Biochemist: The target is isopentenyl-diphosphate Delta-isomerase from Pelagibacterium.

Target sequence: MTASEYFDDALEELITGVDDQGEPYPIGKLDAHRASIRHRAVSIFLFRGDQLLLQQRAGVKYHAPLQWANSACSHPRWGEDSKACAKRTLRRELSLETPLRLAGSIAYDAPIGTLFENEVVDCFRGDLAPDIELDNLGSPEVANLKLVSVAVLNEAIRTRCQDFAPWFRIYVDRGLVHEILAA

Starting minibinder: RPLTLTERIDAALYRLFEEYRPKRAEARRRLPEREADDEIQRLYQEFMAEFAREFERLVAEDRARRR

In silico complex, binder last:
Amino acid sequence: MTASEYFDDALEELITGVDDQGEPYPIGKLDAHRASIRHRAVSIFLFRGDQLLLQQRAGVKYHAPLQWANSACSHPRWGEDSKACAKRTLRRELSLETPLRLAGSIAYDAPIGTLFENEVVDCFRGDLAPDIELDNLGSPEVANLKLVSVAVLNEAIRTRCQDFAPWFRIYVDRGLVHEILAA
Amino acid sequence: RPLTLTERIDAALYRLFEEYRPKRAEARRRLPEREADDEIQRLYQEFMAEFAREFERLVAEDRARRR
């Protein structure tokens, strides 16, 4: 096991596939991403006022290394409730516990490097209390954090698209971030 | 009870991250945003390089103990 493999979790872990009937089934994480197999995901959007907390992904991560994305995202384990997954992810990636509520959804597929994401995403919103210090947030998986006004995200992606993860560009392009802020 | 290899790796990772975190905060305070982001990326890479060395050391020590 290499240090890089340590950060990517067990790729043999079972996540939640979604079949043609919309029914859940267990599937290997790596298999789903190799063959663009539809699966469940969660995405977390933490706001302070009209600012979204972005994370810069760790350089050792296989998907979108050093690219900026929404606050956190992950895959429900097989049998795991999507809100439970979102709370687990918030603790793991950001060292944070705060209320989360389901505030939107999106389905998409896209190539990510040599792999694919084909996801049905439950989108959770949380709010950062004014007294939370960004310097106390994060984890070893997160290289950097910043708050960015939602109003400027479309322009930022248009001018610096390579700085942002492909799924986050899709979220912004489809107006998802504005919808979640209004929810 | 004695820590497992994974628990020792986790402890090393978080110890090194906690050494990195205040350096990140200092860079944000002292530098304009663009320069701060560049410095934070450099500091993060140093932290990760040290972890990679510590990871290899811990794995080698665990292997030697089993022999």
């Amino acid at each position: 096991m290499t240090a890089s493999e340590y950060f990517d979790d067990a790729l043999e872990e079972l996540i939640t596939g979604v079949d043609d009937q919309g029914e859940p089934y267990p599937i290997g994480k790596l298999d789903a991403h190799r063959a663009s197999i539809r699966h469940r995901a969660v995405s977390i959007f933490l706001f302070r006022g009209d600012q979204l907390l972005l994370q810069q992904r760790a350089g050792v991560k296989y998907h979108a290394p050093l690219q900026w994305a929404n606050s956190a995202c992950s895959h429900p384990r097989w049998g795991e409730d999507s809100k439970a997954c979102a709370k687990r992810t918030l603790r793991r990636e950001l060292s944070l516990e705060t209320p989360l509520r389901l505030a939107g959804s999106i389905a998409y597929d896209a190539p990510i490097g040599t792999l694919f994401e084909n996801e049905v995403v439950d989108c959770f919103r949380g709010d950062l209390a004014p007294d939370i210090e960004l310097d106390n947030l994060g984890s070893p998986e997160v290289a950097n954090l910043k708050l960015v006004s939602v109003a400027v995200l479309n322009e930022a992606i248009r001018t610096r698209c390579q700085d942002f993860a492909p799924w986050f560009r899709i979220y912004v392009d489809r107006g998802l971030v504005h919808e979640i802020l209004a929810a | 009870r004695p820590l497992t290899l994974t628990e020792r790796i986790d402890a090393a990772l978080y110890r090194l991250f906690e050494e990195y975190r205040p350096k990140r905060a200092e860079a944000r305070r002292r530098l304009p945003e663009r320069e701060a982001d560049d410095e934070i990326q450099r500091l993060y890479q140093e932290f990760m390089a040290e972890f990679a060395r510590e990871f290899e050391r811990l794995v080698a020590e665990d292997r030697a103990r089993r022999r």

Structural biologist: Every structure and outcome here is a computed prediction, and none comes from an assay.

Biochemist: What does F17L do to the binder?

Structural biologist: It ranks far worse than the start. Phe17, on the binder's first helix, lies against the target's Gly138, Ser139 and Pro140. With leucine there is no reliable pose, which suggests that this loop needs a broad, flat ring against it.

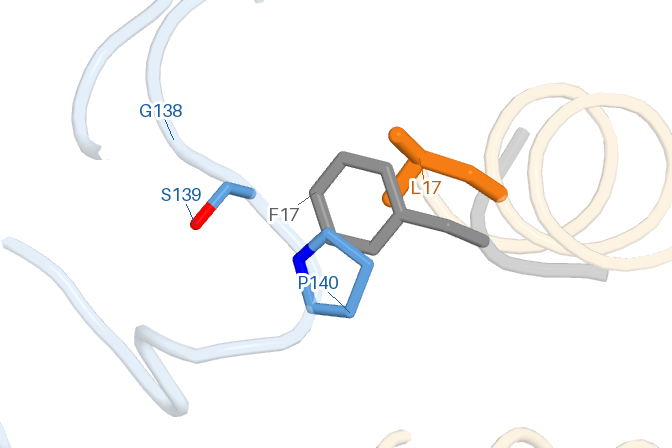
F17L beside the target's Gly138, Ser139 and Pro140, with the old side chain gray, the new one orange and target residues blue. Here and below, any dashes link polar atoms that lie close in one sampled model; the text counts only contacts that most of the models share.

Biochemist: And Y20F, on the same helix?

Structural biologist: The modelled interface improves, and this mutant becomes the incumbent. Tyr20 hydrogen-bonds to the backbone of the target's Ala143, whereas phenylalanine only grazes that residue. Elsewhere, the binder's Gln41 gains a hydrogen bond to the target's Gln56 and packs against its Leu66. A subtle repositioning may outweigh the lost bond, though the local contacts don't explain the gain.

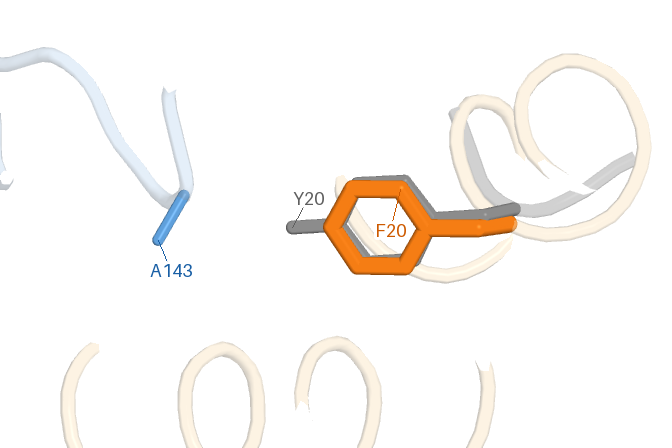
Y20F and the target's Ala143.

Biochemist: How does F55H compare with that?

Structural biologist: It ranks about the same, so the incumbent stays. Phe55, on the second helix, covers the target's Met1, Thr2, Ala3 and Tyr6. Histidine keeps Met1 and Thr2 and hydrogen-bonds to the Met1 backbone, while the binder's Phe51 loses the target's Phe7. The new bond may offset the reduced packing.

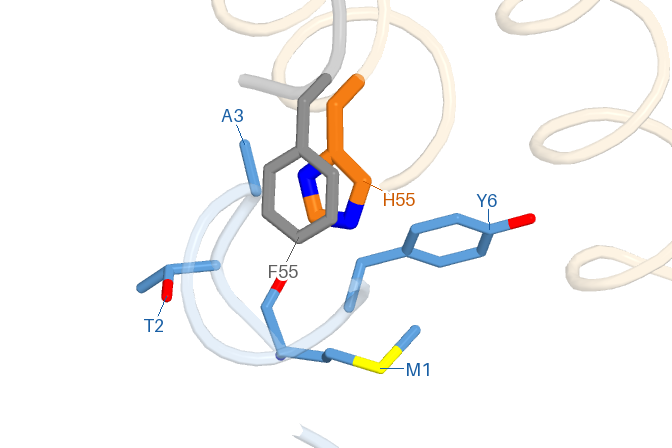
F55H with the target's Met1, Thr2, Ala3 and Tyr6.

Biochemist: What about F17T?

Structural biologist: The modelled interface deteriorates sharply. The incumbent's ring rests on the target's Ser139 and Pro140, and with threonine the binder cannot be placed with confidence. A short, branched side chain probably cannot cover that surface.

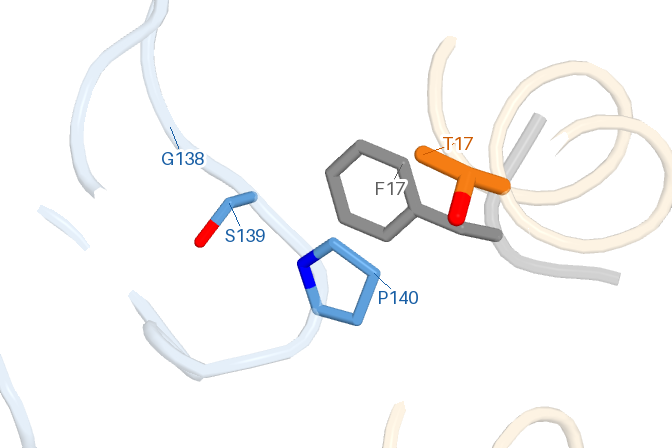
F17T near the target's Gly138, Ser139 and Pro140.

Biochemist: What happens with F47M?

Structural biologist: The ranking hardly moves, and the mutation is not kept. Phe47 packs against the target's Pro140 from the second helix, and methionine only brushes it. The binder's Arg24 gains a hydrogen bond to the target's Asp135 backbone. A ring seems dispensable here.

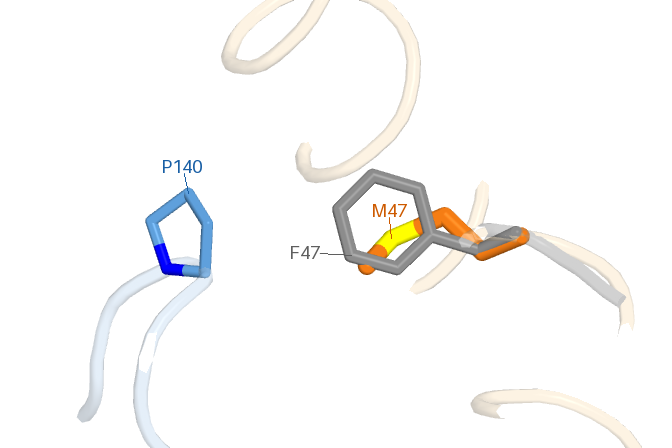
F47M and the target's Pro140.

Biochemist: And its neighbor, with M48L?

Structural biologist: That ranks level with the incumbent, which stays. Methionine and leucine both sit against the target's Phe7 and Val60, so either nonpolar chain appears to suit this greasy patch.

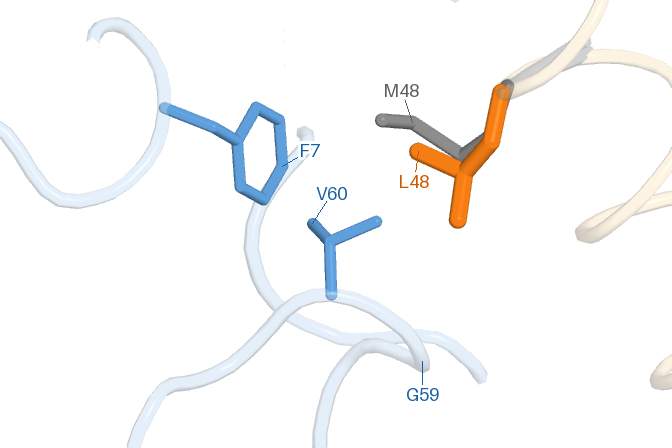
M48L with the target's Phe7, Gly59 and Val60.

Biochemist: How does R28I/Y44M fare?

Structural biologist: Far worse than the incumbent. The binder's Arg28 forms a salt bridge with the target's Asp135 and a hydrogen bond to its Asn144, and isoleucine can make neither. Met44 retains Tyr44's packing on the target's Ala58 and Ala143 but loses its hydrogen bond to the Pro140 backbone. The binder's Ala25 and Asp37 also let go of Asp135 and Asn144, respectively. The polar network seems to unravel, though neither mutation can be blamed alone.

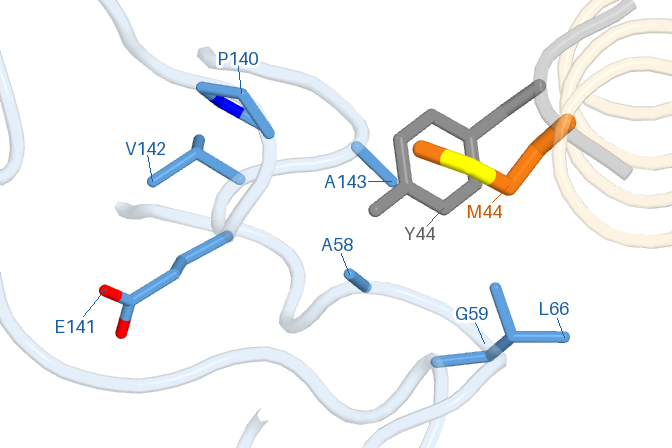
Y44M among the target's Ala58, Pro140 and Ala143.

Biochemist: What does L13E give?

Structural biologist: An essentially unchanged ranking, so it is not carried forward. Leu13, on the first helix, touches the target's Phe7 and Pro140. Glutamate gives up Phe7, keeps Pro140, and both packs against and hydrogen-bonds to the target's Tyr6. That polar partner may be why a charge is tolerated.

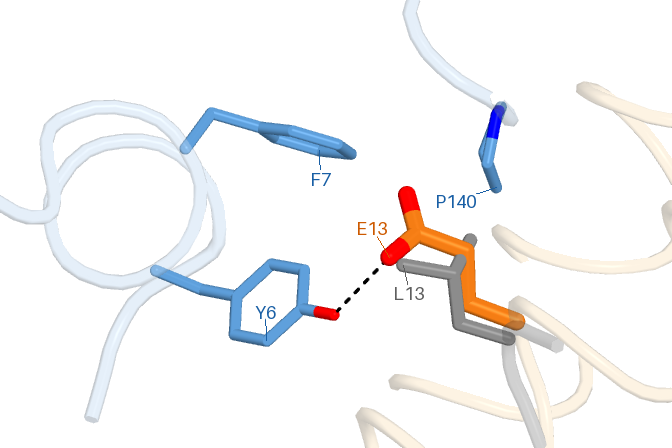
L13E with the target's Tyr6, Phe7 and Pro140.

Biochemist: And F17N?

Structural biologist: It ranks much worse. Asparagine still reaches the target's Pro140 but loses Ser139, and the binder's Glu33 loses its salt bridge with the target's Lys146. Like leucine and threonine, this small amide seems a poor substitute for an aromatic face.

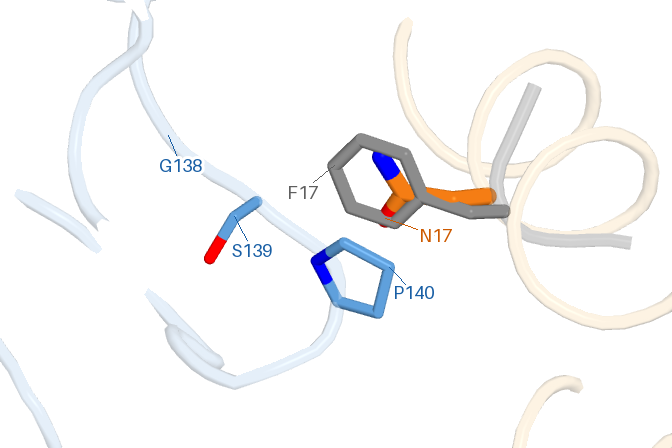
F17N beside the target's Gly138, Ser139 and Pro140.

Biochemist: What comes of M48V?

Structural biologist: The modelled interface is neither better nor worse, and methionine stays. The shorter valine holds the target's Val60 but no longer reaches its Phe7, so that contact appears optional for this position.

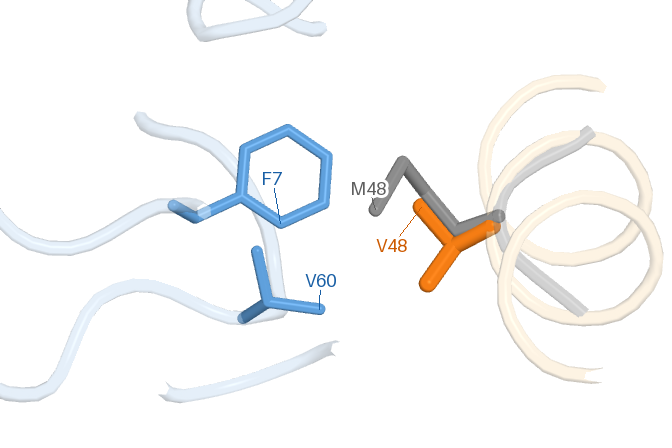
M48V with the target's Phe7 and Val60.

Biochemist: How about I9D/L13I?

Structural biologist: This mutant ranks worse. The binder's Ile9 leans on the target's Tyr6, while aspartate finds no lasting partner. Ile13 keeps leucine's contacts with the target's Phe7 and Pro140 and adds Tyr6. The binder's Arg34 also comes near the target's Arg160, a like charge. Lost nonpolar cover at position 9 is a plausible cause, but it is not isolated.

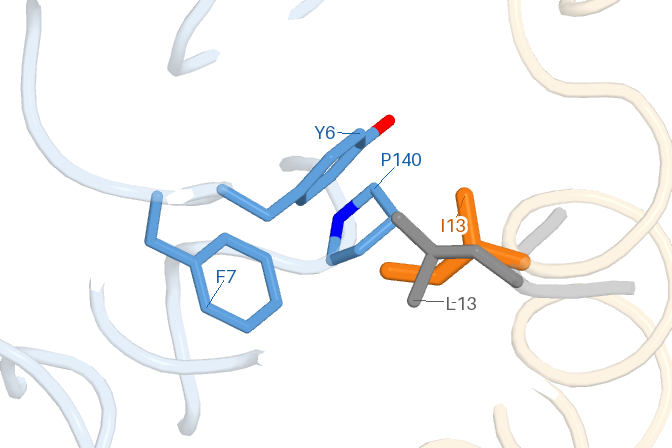
L13I with the target's Tyr6, Phe7 and Pro140.

Biochemist: What is the effect of Y44R?

Structural biologist: The modelled interface deteriorates severely. Tyr44, on the second helix, fits against the target's Ala58 and Ala143 and hydrogen-bonds to its Pro140 backbone, whereas arginine yields no dependable pose. A flexible, charged chain probably cannot replace a rigid ring with a well-placed hydroxyl.

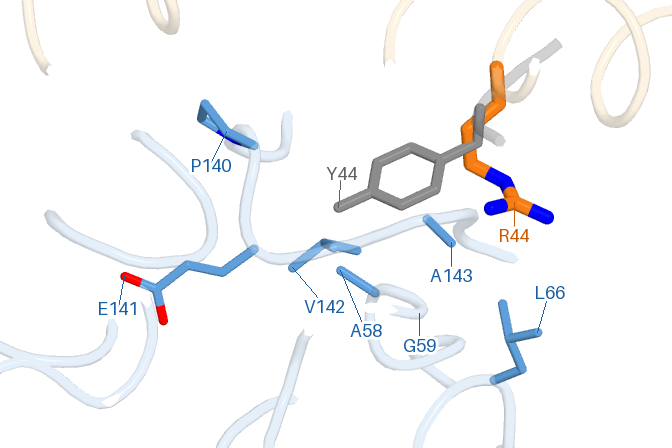
Y44R among the target's Ala58, Pro140 and Ala143.

Biochemist: And F17W/F20W?

Structural biologist: It ranks worse than the incumbent. Trp17 keeps the packing on the target's Ser139 and Pro140, adds Gly138 and hydrogen-bonds to the Ser139 backbone. Trp20 only skims the target's Val142 and Ala143. These contacts don't explain the decline, although the bulk of either indole could be awkward.

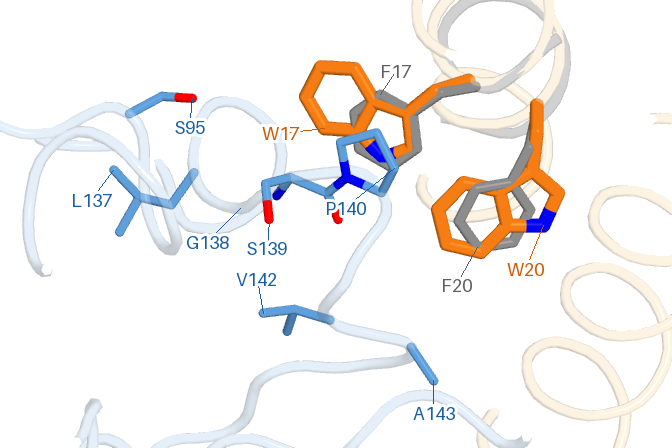
F17W/F20W along the target's Gly138, Ser139, Pro140, Val142 and Ala143.

Biochemist: Where does Y14F rank?

Structural biologist: About even, so the incumbent holds. Both rings pack against the target's Pro140 from the first helix, suggesting that the hydroxyl contributes little here.

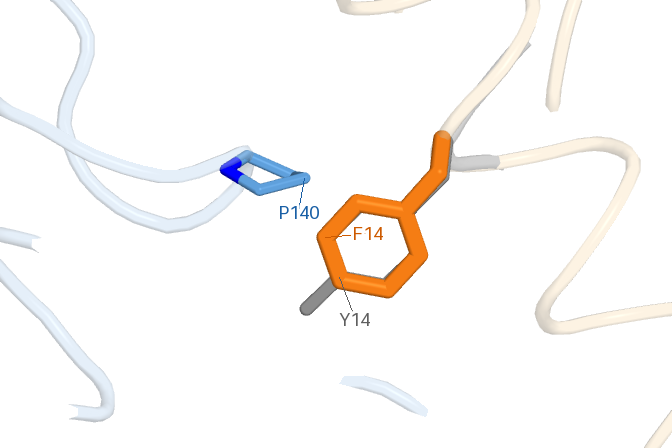
Y14F and the target's Pro140.

Biochemist: What about L13M/E33Q?

Structural biologist: There is no appreciable change in rank, and neither mutation is kept. The binder's Met13 preserves the packing on the target's Phe7 and Pro140 and adds Tyr6. Neutral Gln33, on the second helix, gives up the salt bridge with the target's Lys146. Either that bridge matters little or the two mutations cancel.

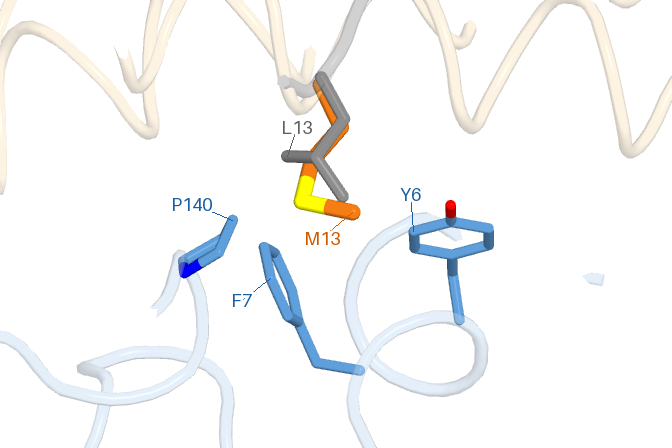
L13M with the target's Tyr6, Phe7 and Pro140.

Biochemist: How does R21E/F47N do?

Structural biologist: The modelled interface deteriorates. The binder's Arg21 hydrogen-bonds to the backbone of the target's Asp135, while glutamate loses that bond and puts an acid near an acid. Asn47 has no persistent contact where phenylalanine met the target's Pro140. The binder's Arg34 again approaches the target's Arg160. Either mutation could be responsible.

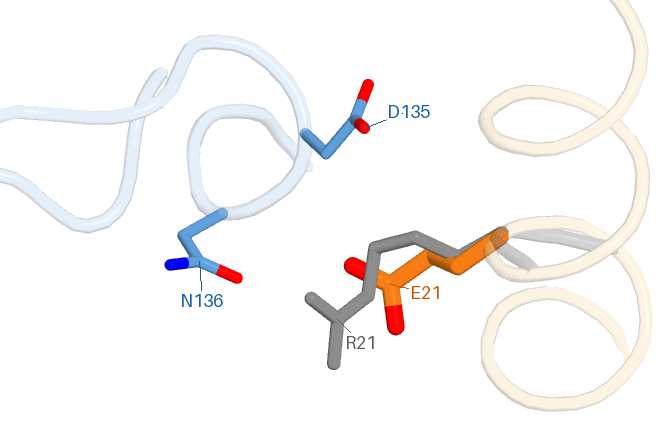
R21E near the target's Asp135 and Asn136.

Biochemist: And F17Y/F55L?

Structural biologist: It ranks better and becomes the incumbent. Tyr17 keeps a ring on the target's Ser139 and Pro140 and adds a hydrogen bond to the Ser139 backbone. Leu55 covers the target's Met1, Thr2 and Ala3 but not Tyr6. The binder's Arg24 shifts its backbone bond from the target's Leu137 to Ala143, and the binder's Tyr44 gains the target's Val142. Tyrosine may supply a bond without tryptophan's bulk, but the credit belongs to the pair.

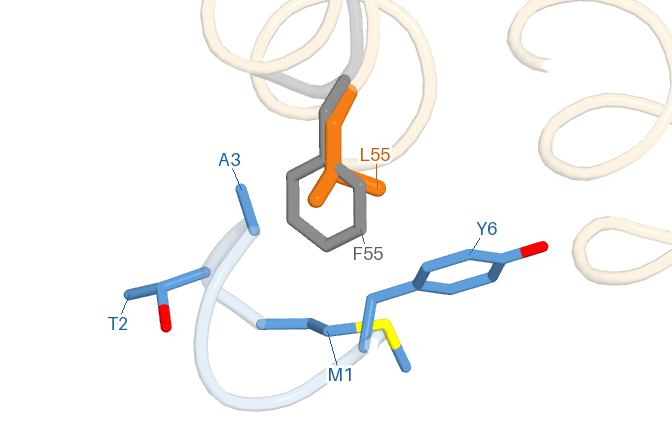
F55L with the target's Met1, Thr2, Ala3 and Tyr6.

Biochemist: Which design is best overall?

Structural biologist: The one carrying F17Y/Y20F/F55L. It ranks far better than the start, and its interface is predicted with confidence.

Final sequence: RPLTLTERIDAALYRLYEEFRPKRAEARRRLPEREADDEIQRLYQEFMAEFARELERLVAEDRARRR

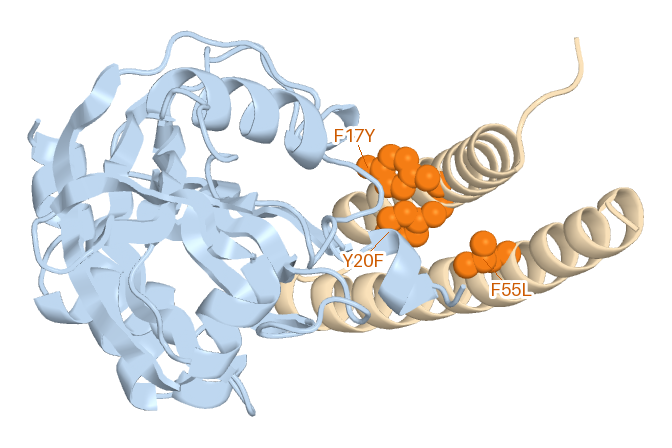
The whole final complex, with the target pale blue, the binder pale orange and side chains that differ from the start as orange spheres.

Biochemist: So what does this target want from a binder?

Structural biologist: Above all, the predictions favor aromatic rings around the target's Pro140 loop: tyrosine or phenylalanine at binder position 17, and tyrosine at 44, bonding to the backbone. At 20, they prefer phenylalanine to tyrosine. They also appear to favor keeping the binder's Arg21 and Arg28 by the target's Asp135, Ile9 on its Tyr6, and a nonpolar chain at 47, though that evidence comes from paired mutations. Binder positions 13, 14, 48 and 55 are more forgiving, generally taking nonpolar side chains, or polar ones at 13 and 55 that find a hydrogen bond. The predictions argue against leucine, threonine or asparagine at 17, arginine at 44, tryptophans at both 17 and 20, and stripping the polar groups from 28 and 44 together.